# Substitutions at a nanobody's interface with Alba

The nanobody studied here covers a largely helical surface of the DNA/RNA-binding protein Alba from archaeon HR01, where a hydrophobic patch adjoins charged side chains. All structures and outcomes are computational predictions, untested by experiment.

Target sequence: MSEDSVVLIGRKPTMNYVLATTLPLAEGKKVVLKARGRAITKAVDVVEVVRRRFVQNLQVEKISIGTEEGRTGNDGRTRNVSTIEIVVSQPKTSKK

Starting binder: QVQLVESGGGLVQSGDSLRLSCTASGRDSQPDLMGWYRQAPGKRRELVADILGVFLKKYADSVKGRFTISRDNTKDTVYLQMNSLKPEDTAVYYCNAMDVSTMRDYWGKGTQVTVSS

The patch comprises target Met15, Val18, Leu19 and Phe54, and the charged residues include target Asp45, Arg52 and Arg53. Numbering is sequential along each chain, not by an antibody scheme. Each trial makes substitutions in the best binder so far, called the parent, and is judged against it.

## 1. p.Leu56Gln/p.Met103Glu

If p.Leu56Gln/p.Met103Glu is made, the binder is predicted to bind far worse. In the parent, Leu56 of CDR2 rests on target Leu19, Thr22 and Phe54, and Met103 of CDR3 on target Asp45 and Val49. The variant cannot be placed reliably. Glutamine may weaken the hydrophobic contact, and glutamate may repel target Asp45.

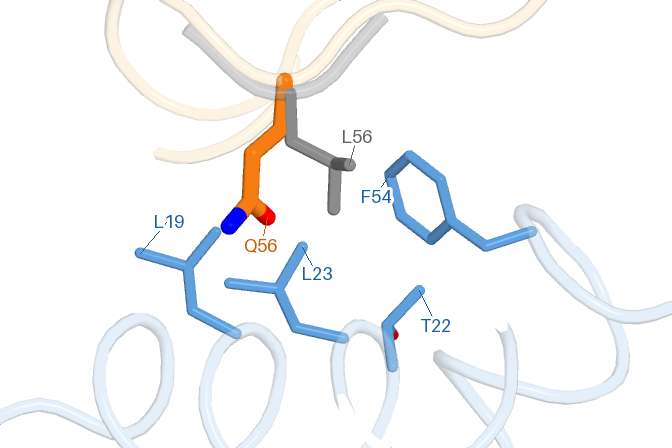
The p.Leu56Gln substitution overlaid on the parent's pose, old side chain gray and new orange, with target Leu19, Thr22 and Phe54 in blue. Dashes in these pictures mark polar contacts in a single prediction; a bond that most other predictions lack is treated as absent in the text.

## 2. p.Leu52Trp/p.Met98Asp

The predicted binding outlook for p.Leu52Trp/p.Met98Asp is strongly negative. Binder Leu52 touches all four patch residues, whereas binder Met98 only grazes target Val49 and Arg53. No dependable complex emerges, possibly because tryptophan is too bulky for the leucine's place.

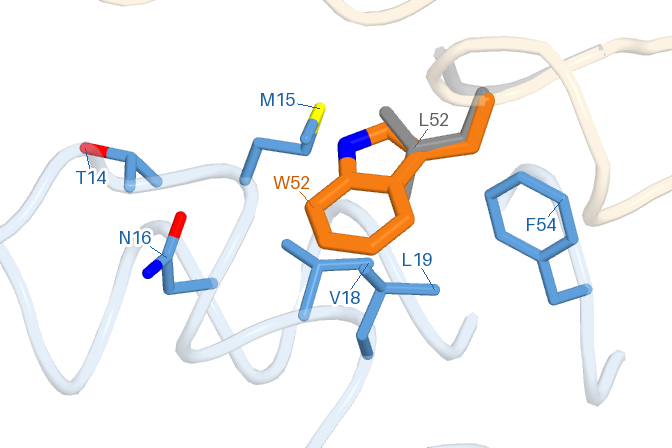
The p.Leu52Trp substitution overlaid on the parent's pose, beside target Met15, Val18, Leu19 and Phe54.

## 3. p.Lys58Arg

The p.Lys58Arg substitution is expected to leave the binder far less able to bind. Binder Lys58 lies against target Phe54, and with arginine the binding mode becomes uncertain. Since charge is conserved, the broader guanidinium group may be what fits poorly.

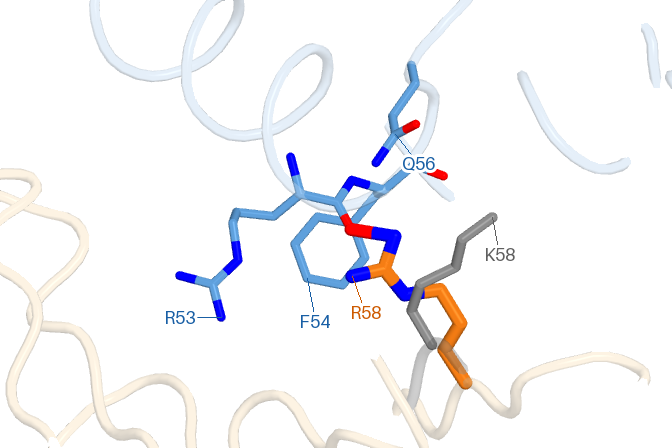
Binder p.Lys58Arg with target Arg53, Phe54 and Gln56.

## 4. p.Gly35Leu/p.Ser101Ala

The p.Gly35Leu/p.Ser101Ala variant is predicted to lose much of its affinity. Binder Gly35 and Ser101 only brush target Arg53 and Thr14, respectively, and the variant finds no convincing orientation. A leucine where there was no side chain could crowd the space around that arginine.

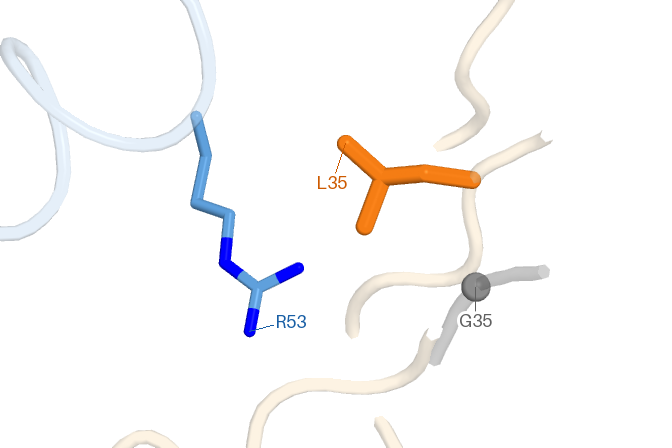
Binder p.Gly35Leu beside target Arg53.

## 5. p.Leu52Tyr/p.Asp105Glu

With p.Leu52Tyr/p.Asp105Glu, the binder is predicted to bind better, and this variant becomes the parent. Binder Asp105 scarcely reaches target Arg52 and Arg53, but glutamate, one methylene longer, forms salt bridges with both. Binder Tyr52 keeps target Met15 and Leu19 while losing Val18 and Phe54. Binder Lys58 gains a hydrogen bond to the target Phe54 backbone, and binder Asp32 and Leu56 lose packing. The salt bridges plausibly outweigh these losses, although neither substitution is tested alone.

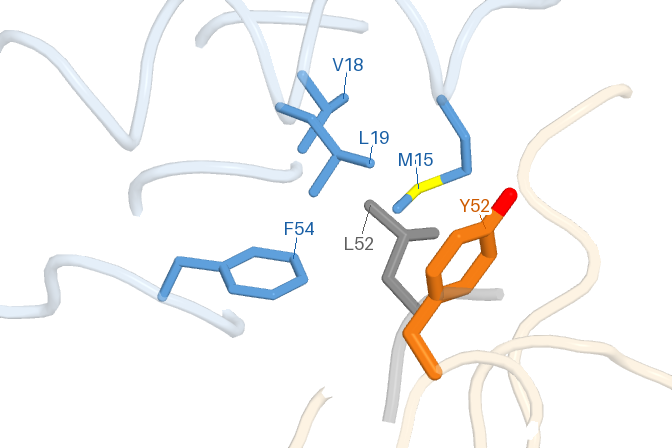
Binder p.Leu52Tyr with target Met15, Val18, Leu19 and Phe54.

## 6. p.Leu33Ile/p.Asp50Trp

For p.Leu33Ile/p.Asp50Trp, the computed binding outlook is strongly negative. The parent's Leu33 lies against target Arg53 and Phe54, and its Asp50 forms a salt bridge with that arginine. The variant has no trustworthy placement. Tryptophan removes the charge and may obstruct the arginine, while isoleucine's branching could disturb packing.

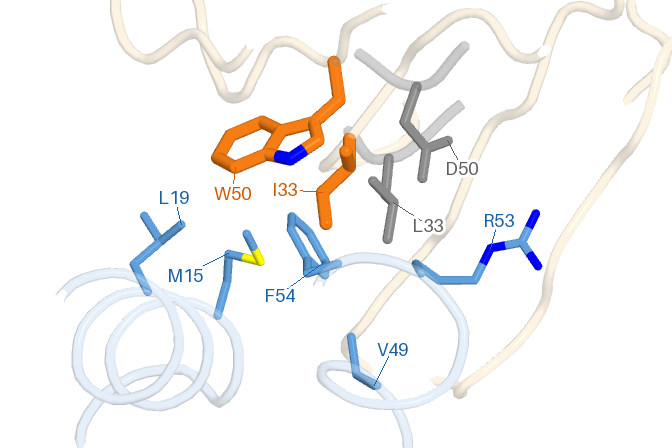
Binder p.Leu33Ile/p.Asp50Trp near target Val49, Arg53 and Phe54.

## 7. p.Tyr52Leu/p.Val54Gln/p.Ser101Asp

The p.Tyr52Leu/p.Val54Gln/p.Ser101Asp variant is expected to be better able to bind, and is carried forward. Restored binder Leu52 again covers the whole patch. Binder Asp101 hydrogen-bonds to the backbone and side chain of target Thr14, where serine made no persistent contact. Binder Asp32, Asp50 and Phe55 also gain packing, while binder position 54 has no stable contact before or after. Both the restored leucine and the new hydrogen bonds may contribute.

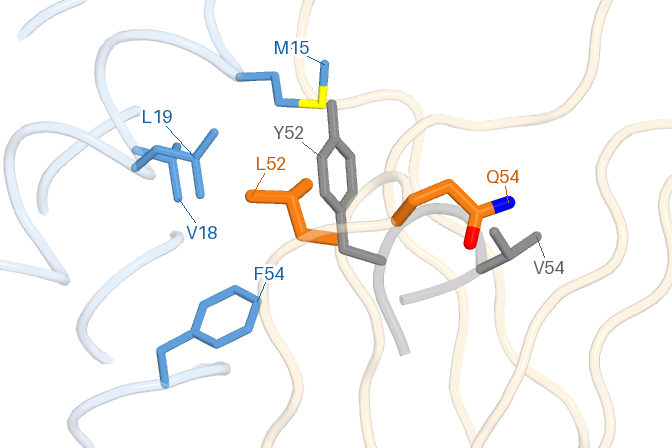
Binder p.Tyr52Leu/p.Val54Gln with target Met15, Val18, Leu19 and Phe54.

## 8. p.Asp50Thr/p.Val100Leu

The p.Asp50Thr/p.Val100Leu variant is predicted to gain affinity and becomes the parent. Binder Thr50 replaces the salt bridge to target Arg53 with a hydrogen bond, retaining packing on target Arg53 and Phe54. Binder Leu100, like valine, touches target Thr14, Met15 and Val49, and its backbone now hydrogen-bonds to that threonine as binder Asp101 lets go. Leucine may fill this site more fully, and a charge at binder position 50 appears dispensable.

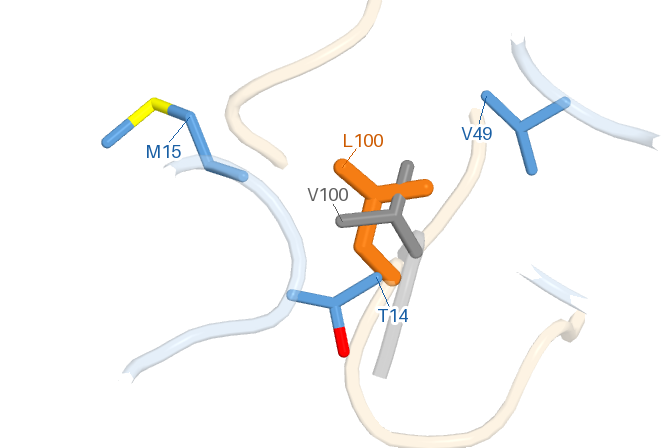
Binder p.Val100Leu with target Thr14, Met15 and Val49.

## 9. p.Leu56Asp/p.Asn96Arg/p.Leu100Val

If p.Leu56Asp/p.Asn96Arg/p.Leu100Val is introduced, predicted binding is far worse, with no reliable complex. Aspartate puts a charge where binder Leu56 meets the hydrophobic patch. Arginine replaces binder Asn96, a hydrogen-bond partner of target Arg53, and may repel that residue. Either could matter, as could shortening binder Leu100.

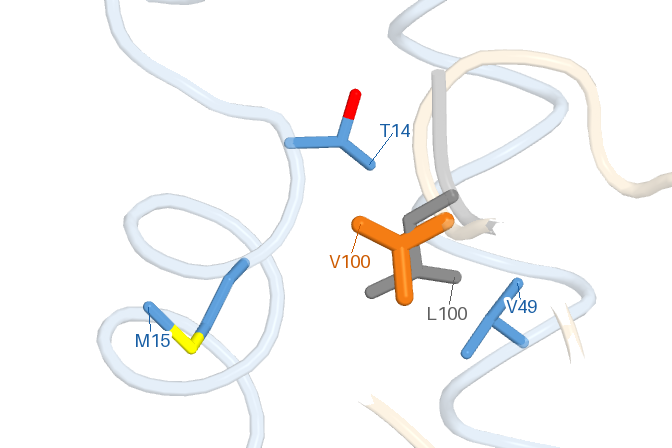
The p.Leu100Val substitution overlaid on the parent's pose, with target Thr14, Met15 and Val49.

## 10. p.Thr50Asp/p.Leu52Trp

The modelled binding outlook for p.Thr50Asp/p.Leu52Trp is strongly negative, and the variant's contacts cannot be assigned. Earlier parents accommodate Asp50 beside target Arg53, so suspicion falls on tryptophan, which again replaces the leucine spanning the patch.

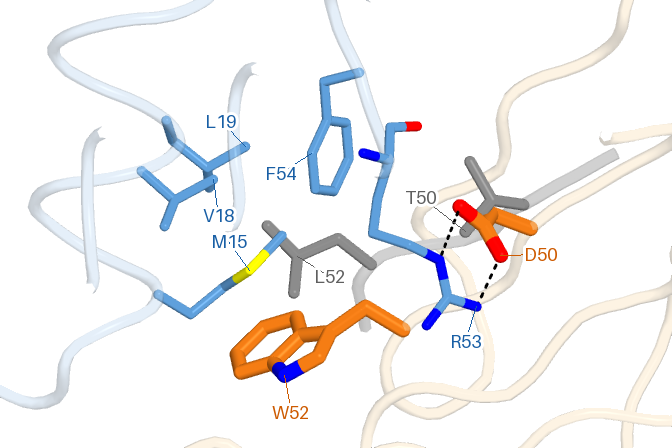
Binder p.Thr50Asp/p.Leu52Trp with target Met15, Leu19, Arg53 and Phe54.

## 11. p.Leu33Glu/p.Asn96Tyr

The p.Leu33Glu/p.Asn96Tyr pair is expected to leave the binder far less able to bind. Binder Glu33 exchanges leucine's packing on target Arg53 and Phe54 for a salt bridge to the arginine. Binder Tyr96 keeps the hydrogen bond to that arginine and packs against it, but binder Leu47 and Thr50 lose hold of it. The new polar contacts, including those of binder Lys58 and Asp101, apparently cannot compensate for the disrupted packing.

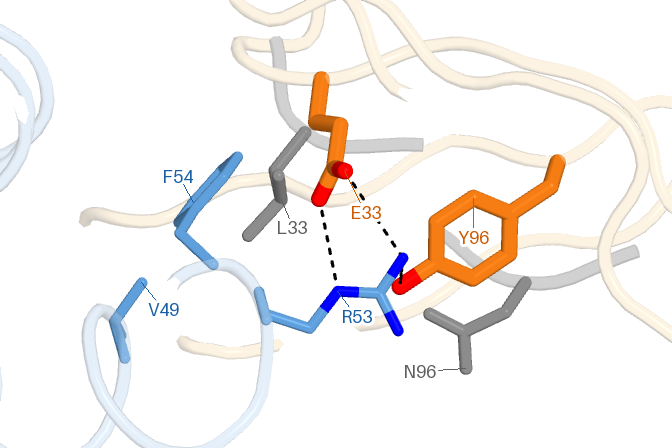
Binder p.Leu33Glu/p.Asn96Tyr with target Val49, Arg53 and Phe54.

## 12. p.Phe55Leu

The p.Phe55Leu variant is predicted to keep about the parent's affinity and is not adopted. Binder Phe55 touches target Met15 and Leu19, whereas leucine makes no lasting contact, suggesting that this packing contributes little.

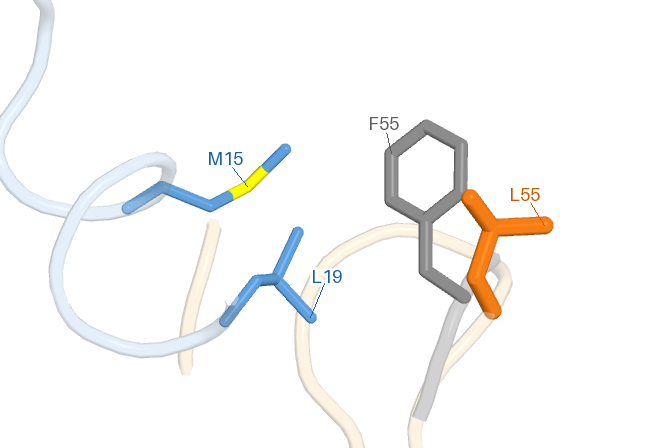
Binder p.Phe55Leu with target Met15 and Leu19.

## 13. p.Lys58Trp/p.Met103Lys

With p.Lys58Trp/p.Met103Lys, the binder is predicted to bind about equally well, so the parent stays. Binder Trp58 retains contact with target Phe54 and adds packing and a hydrogen bond to target Gln56. Binder Lys103 trades methionine's packing on target Asp45 and Val49 for a salt bridge to the aspartate. The substitutions may each be neutral or may offset one another.

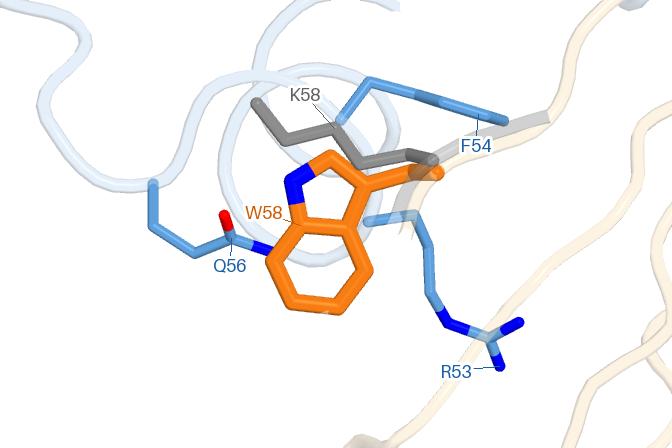
Binder p.Lys58Trp with target Arg53, Phe54 and Gln56.

## 14. p.Leu52Lys/p.Leu56Phe/p.Leu100Ile

For p.Leu52Lys/p.Leu56Phe/p.Leu100Ile, the predicted binding outlook is strongly negative. The three binder leucines together cover the patch and target Thr14, Thr22 and Val49, and without them no credible binding mode appears. Burying lysine's charge is a likely cost, though the two changes of shape may add to it.

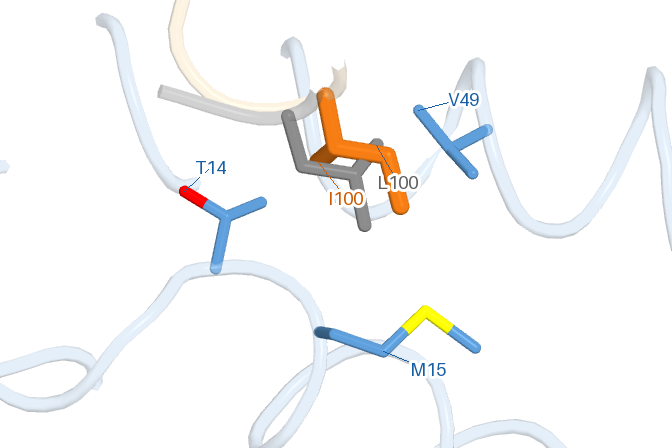
Binder p.Leu100Ile with target Thr14, Met15 and Val49.

## 15. p.Leu33Glu/p.Asn96Trp

The p.Leu33Glu/p.Asn96Trp variant is expected to be far less able to bind. Binder Leu33 and Asn96 both engage target Arg53 in the parent, but the variant's placement is uncertain. As in trial 11, lost hydrophobic packing and added bulk are both plausible causes and cannot be separated.

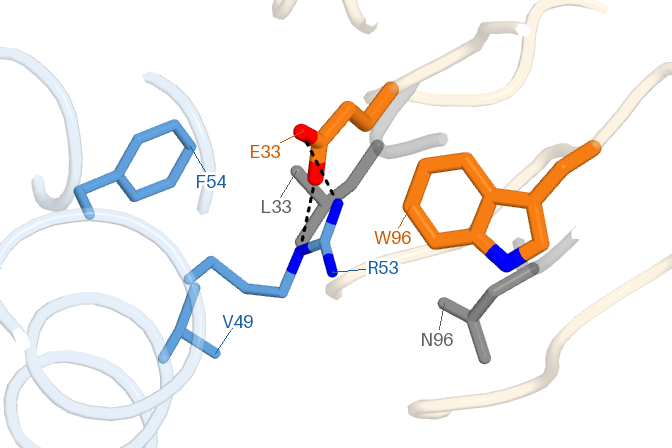
Binder p.Leu33Glu/p.Asn96Trp with target Val49, Arg53 and Phe54.

## 16. p.Asp99Phe

The p.Asp99Phe variant is predicted to gain affinity and becomes the parent. Neither side chain contacts the target consistently, so direct contacts do not explain the gain. Binder Asp101 recovers its hydrogen bonds to target Thr14, and binder Glu105 its salt bridge to target Arg53, while binder Thr50 and Leu100 lose hydrogen bonds. Phenylalanine may act indirectly through the conformation of CDR3.

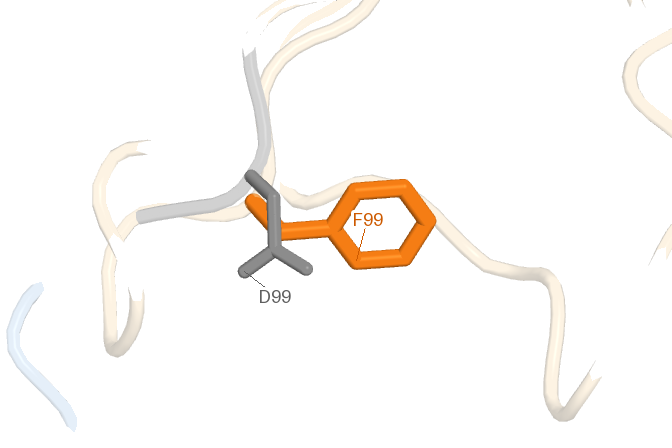
Binder p.Asp99Phe, with no target residue near enough to draw.

## 17. p.Asn96Asp/p.Glu105Asp

If p.Asn96Asp/p.Glu105Asp is made, the binder is predicted to bind worse. Binder Asp96 turns a hydrogen bond with target Arg53 into a salt bridge, and binder Asp105 pairs with target Arg52 as well as Arg53. However, binder Asp101 releases target Thr14, and binder Asp32 leaves target Met15. These losses, or the cost of desolvating another carboxylate, may outweigh the added bridges.

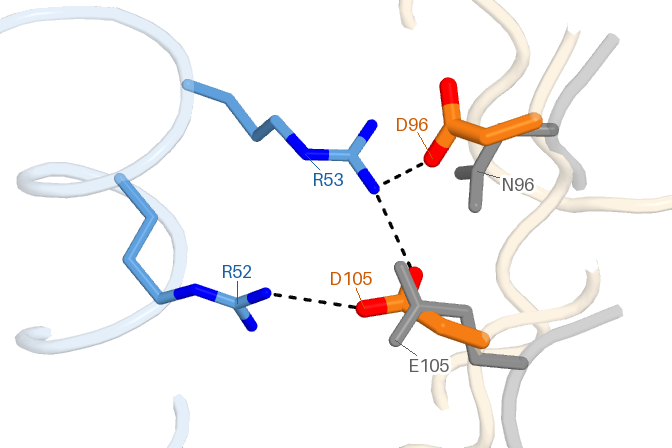
Binder p.Asn96Asp/p.Glu105Asp with target Arg52 and Arg53.

## 18. p.Leu52Tyr/p.Leu56Gly

The computed binding outlook for p.Leu52Tyr/p.Leu56Gly is strongly negative. Binder Tyr52 misses target Val18, glycine forfeits leucine's contacts with target Leu19, Thr22 and Phe54, and binder Thr50 loses its packing. Because tyrosine is tolerated in trial 5, glycine is the likelier cause.

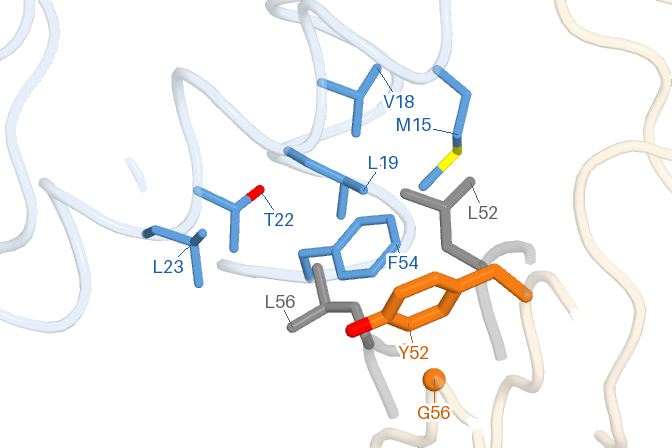
Binder p.Leu52Tyr/p.Leu56Gly with target Met15, Val18, Leu19, Thr22 and Phe54.

## 19. p.Gly53Tyr/p.Leu56Met/p.Glu105Thr

The p.Gly53Tyr/p.Leu56Met/p.Glu105Thr variant is expected to be far less able to bind. Binder Tyr53 gains contact with target Met15 as binder Asp32 loses it, and binder Met56 preserves leucine's contacts. Binder Thr105 gives up the salt bridge to target Arg53. That loss may be responsible, although replacing glycine could also strain CDR2.

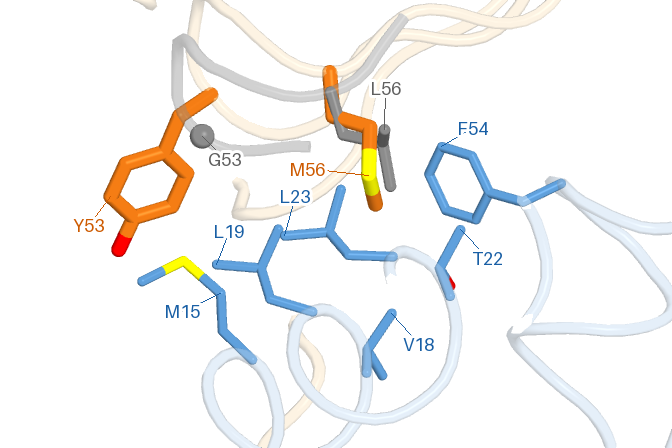
Binder p.Gly53Tyr/p.Leu56Met with target Met15, Leu19, Thr22 and Phe54.

## The final design and what the predictions favor

The best design comes from trial 16 and is predicted to bind far better than the starting nanobody, with a confidently modelled interface. It carries p.Asp50Thr/p.Val54Gln/p.Asp99Phe/p.Val100Leu/p.Ser101Asp/p.Asp105Glu.

Final binder: QVQLVESGGGLVQSGDSLRLSCTASGRDSQPDLMGWYRQAPGKRRELVATILGQFLKKYADSVKGRFTISRDNTKDTVYLQMNSLKPEDTAVYYCNAMFLDTMREYWGKGTQVTVSS

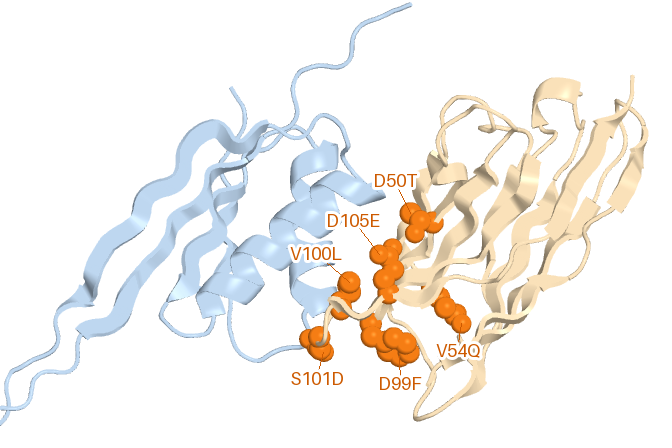
The final complex, with the target pale blue, the binder pale orange and side chains that differ from the start as orange spheres.

Over the target's hydrophobic patch, the predictions favor leucines at binder positions 52 and 56. Around target Arg53, they favor mixed chemistry from the binder: packing by Leu33, Leu47 and Thr50, hydrogen bonds from Tyr37 and Asn96, and a salt bridge from Glu105. In CDR3, the preferred binder sets Leu100 and Met103 against target Val49, offers Asp101 to target Thr14, and carries Phe99 outside the contact surface.

The predictions disfavor arginine at binder position 58. Less certainly, because these substitutions occur in combinations, they disfavor tryptophan or lysine at binder position 52, polar residues or glycine at 56, glutamate at 33, and bulky residues at 35, 50 or 96. Overall, they favor polar contacts added around a well-covered hydrophobic patch, while extra salt bridges alone do not ensure better predicted binding.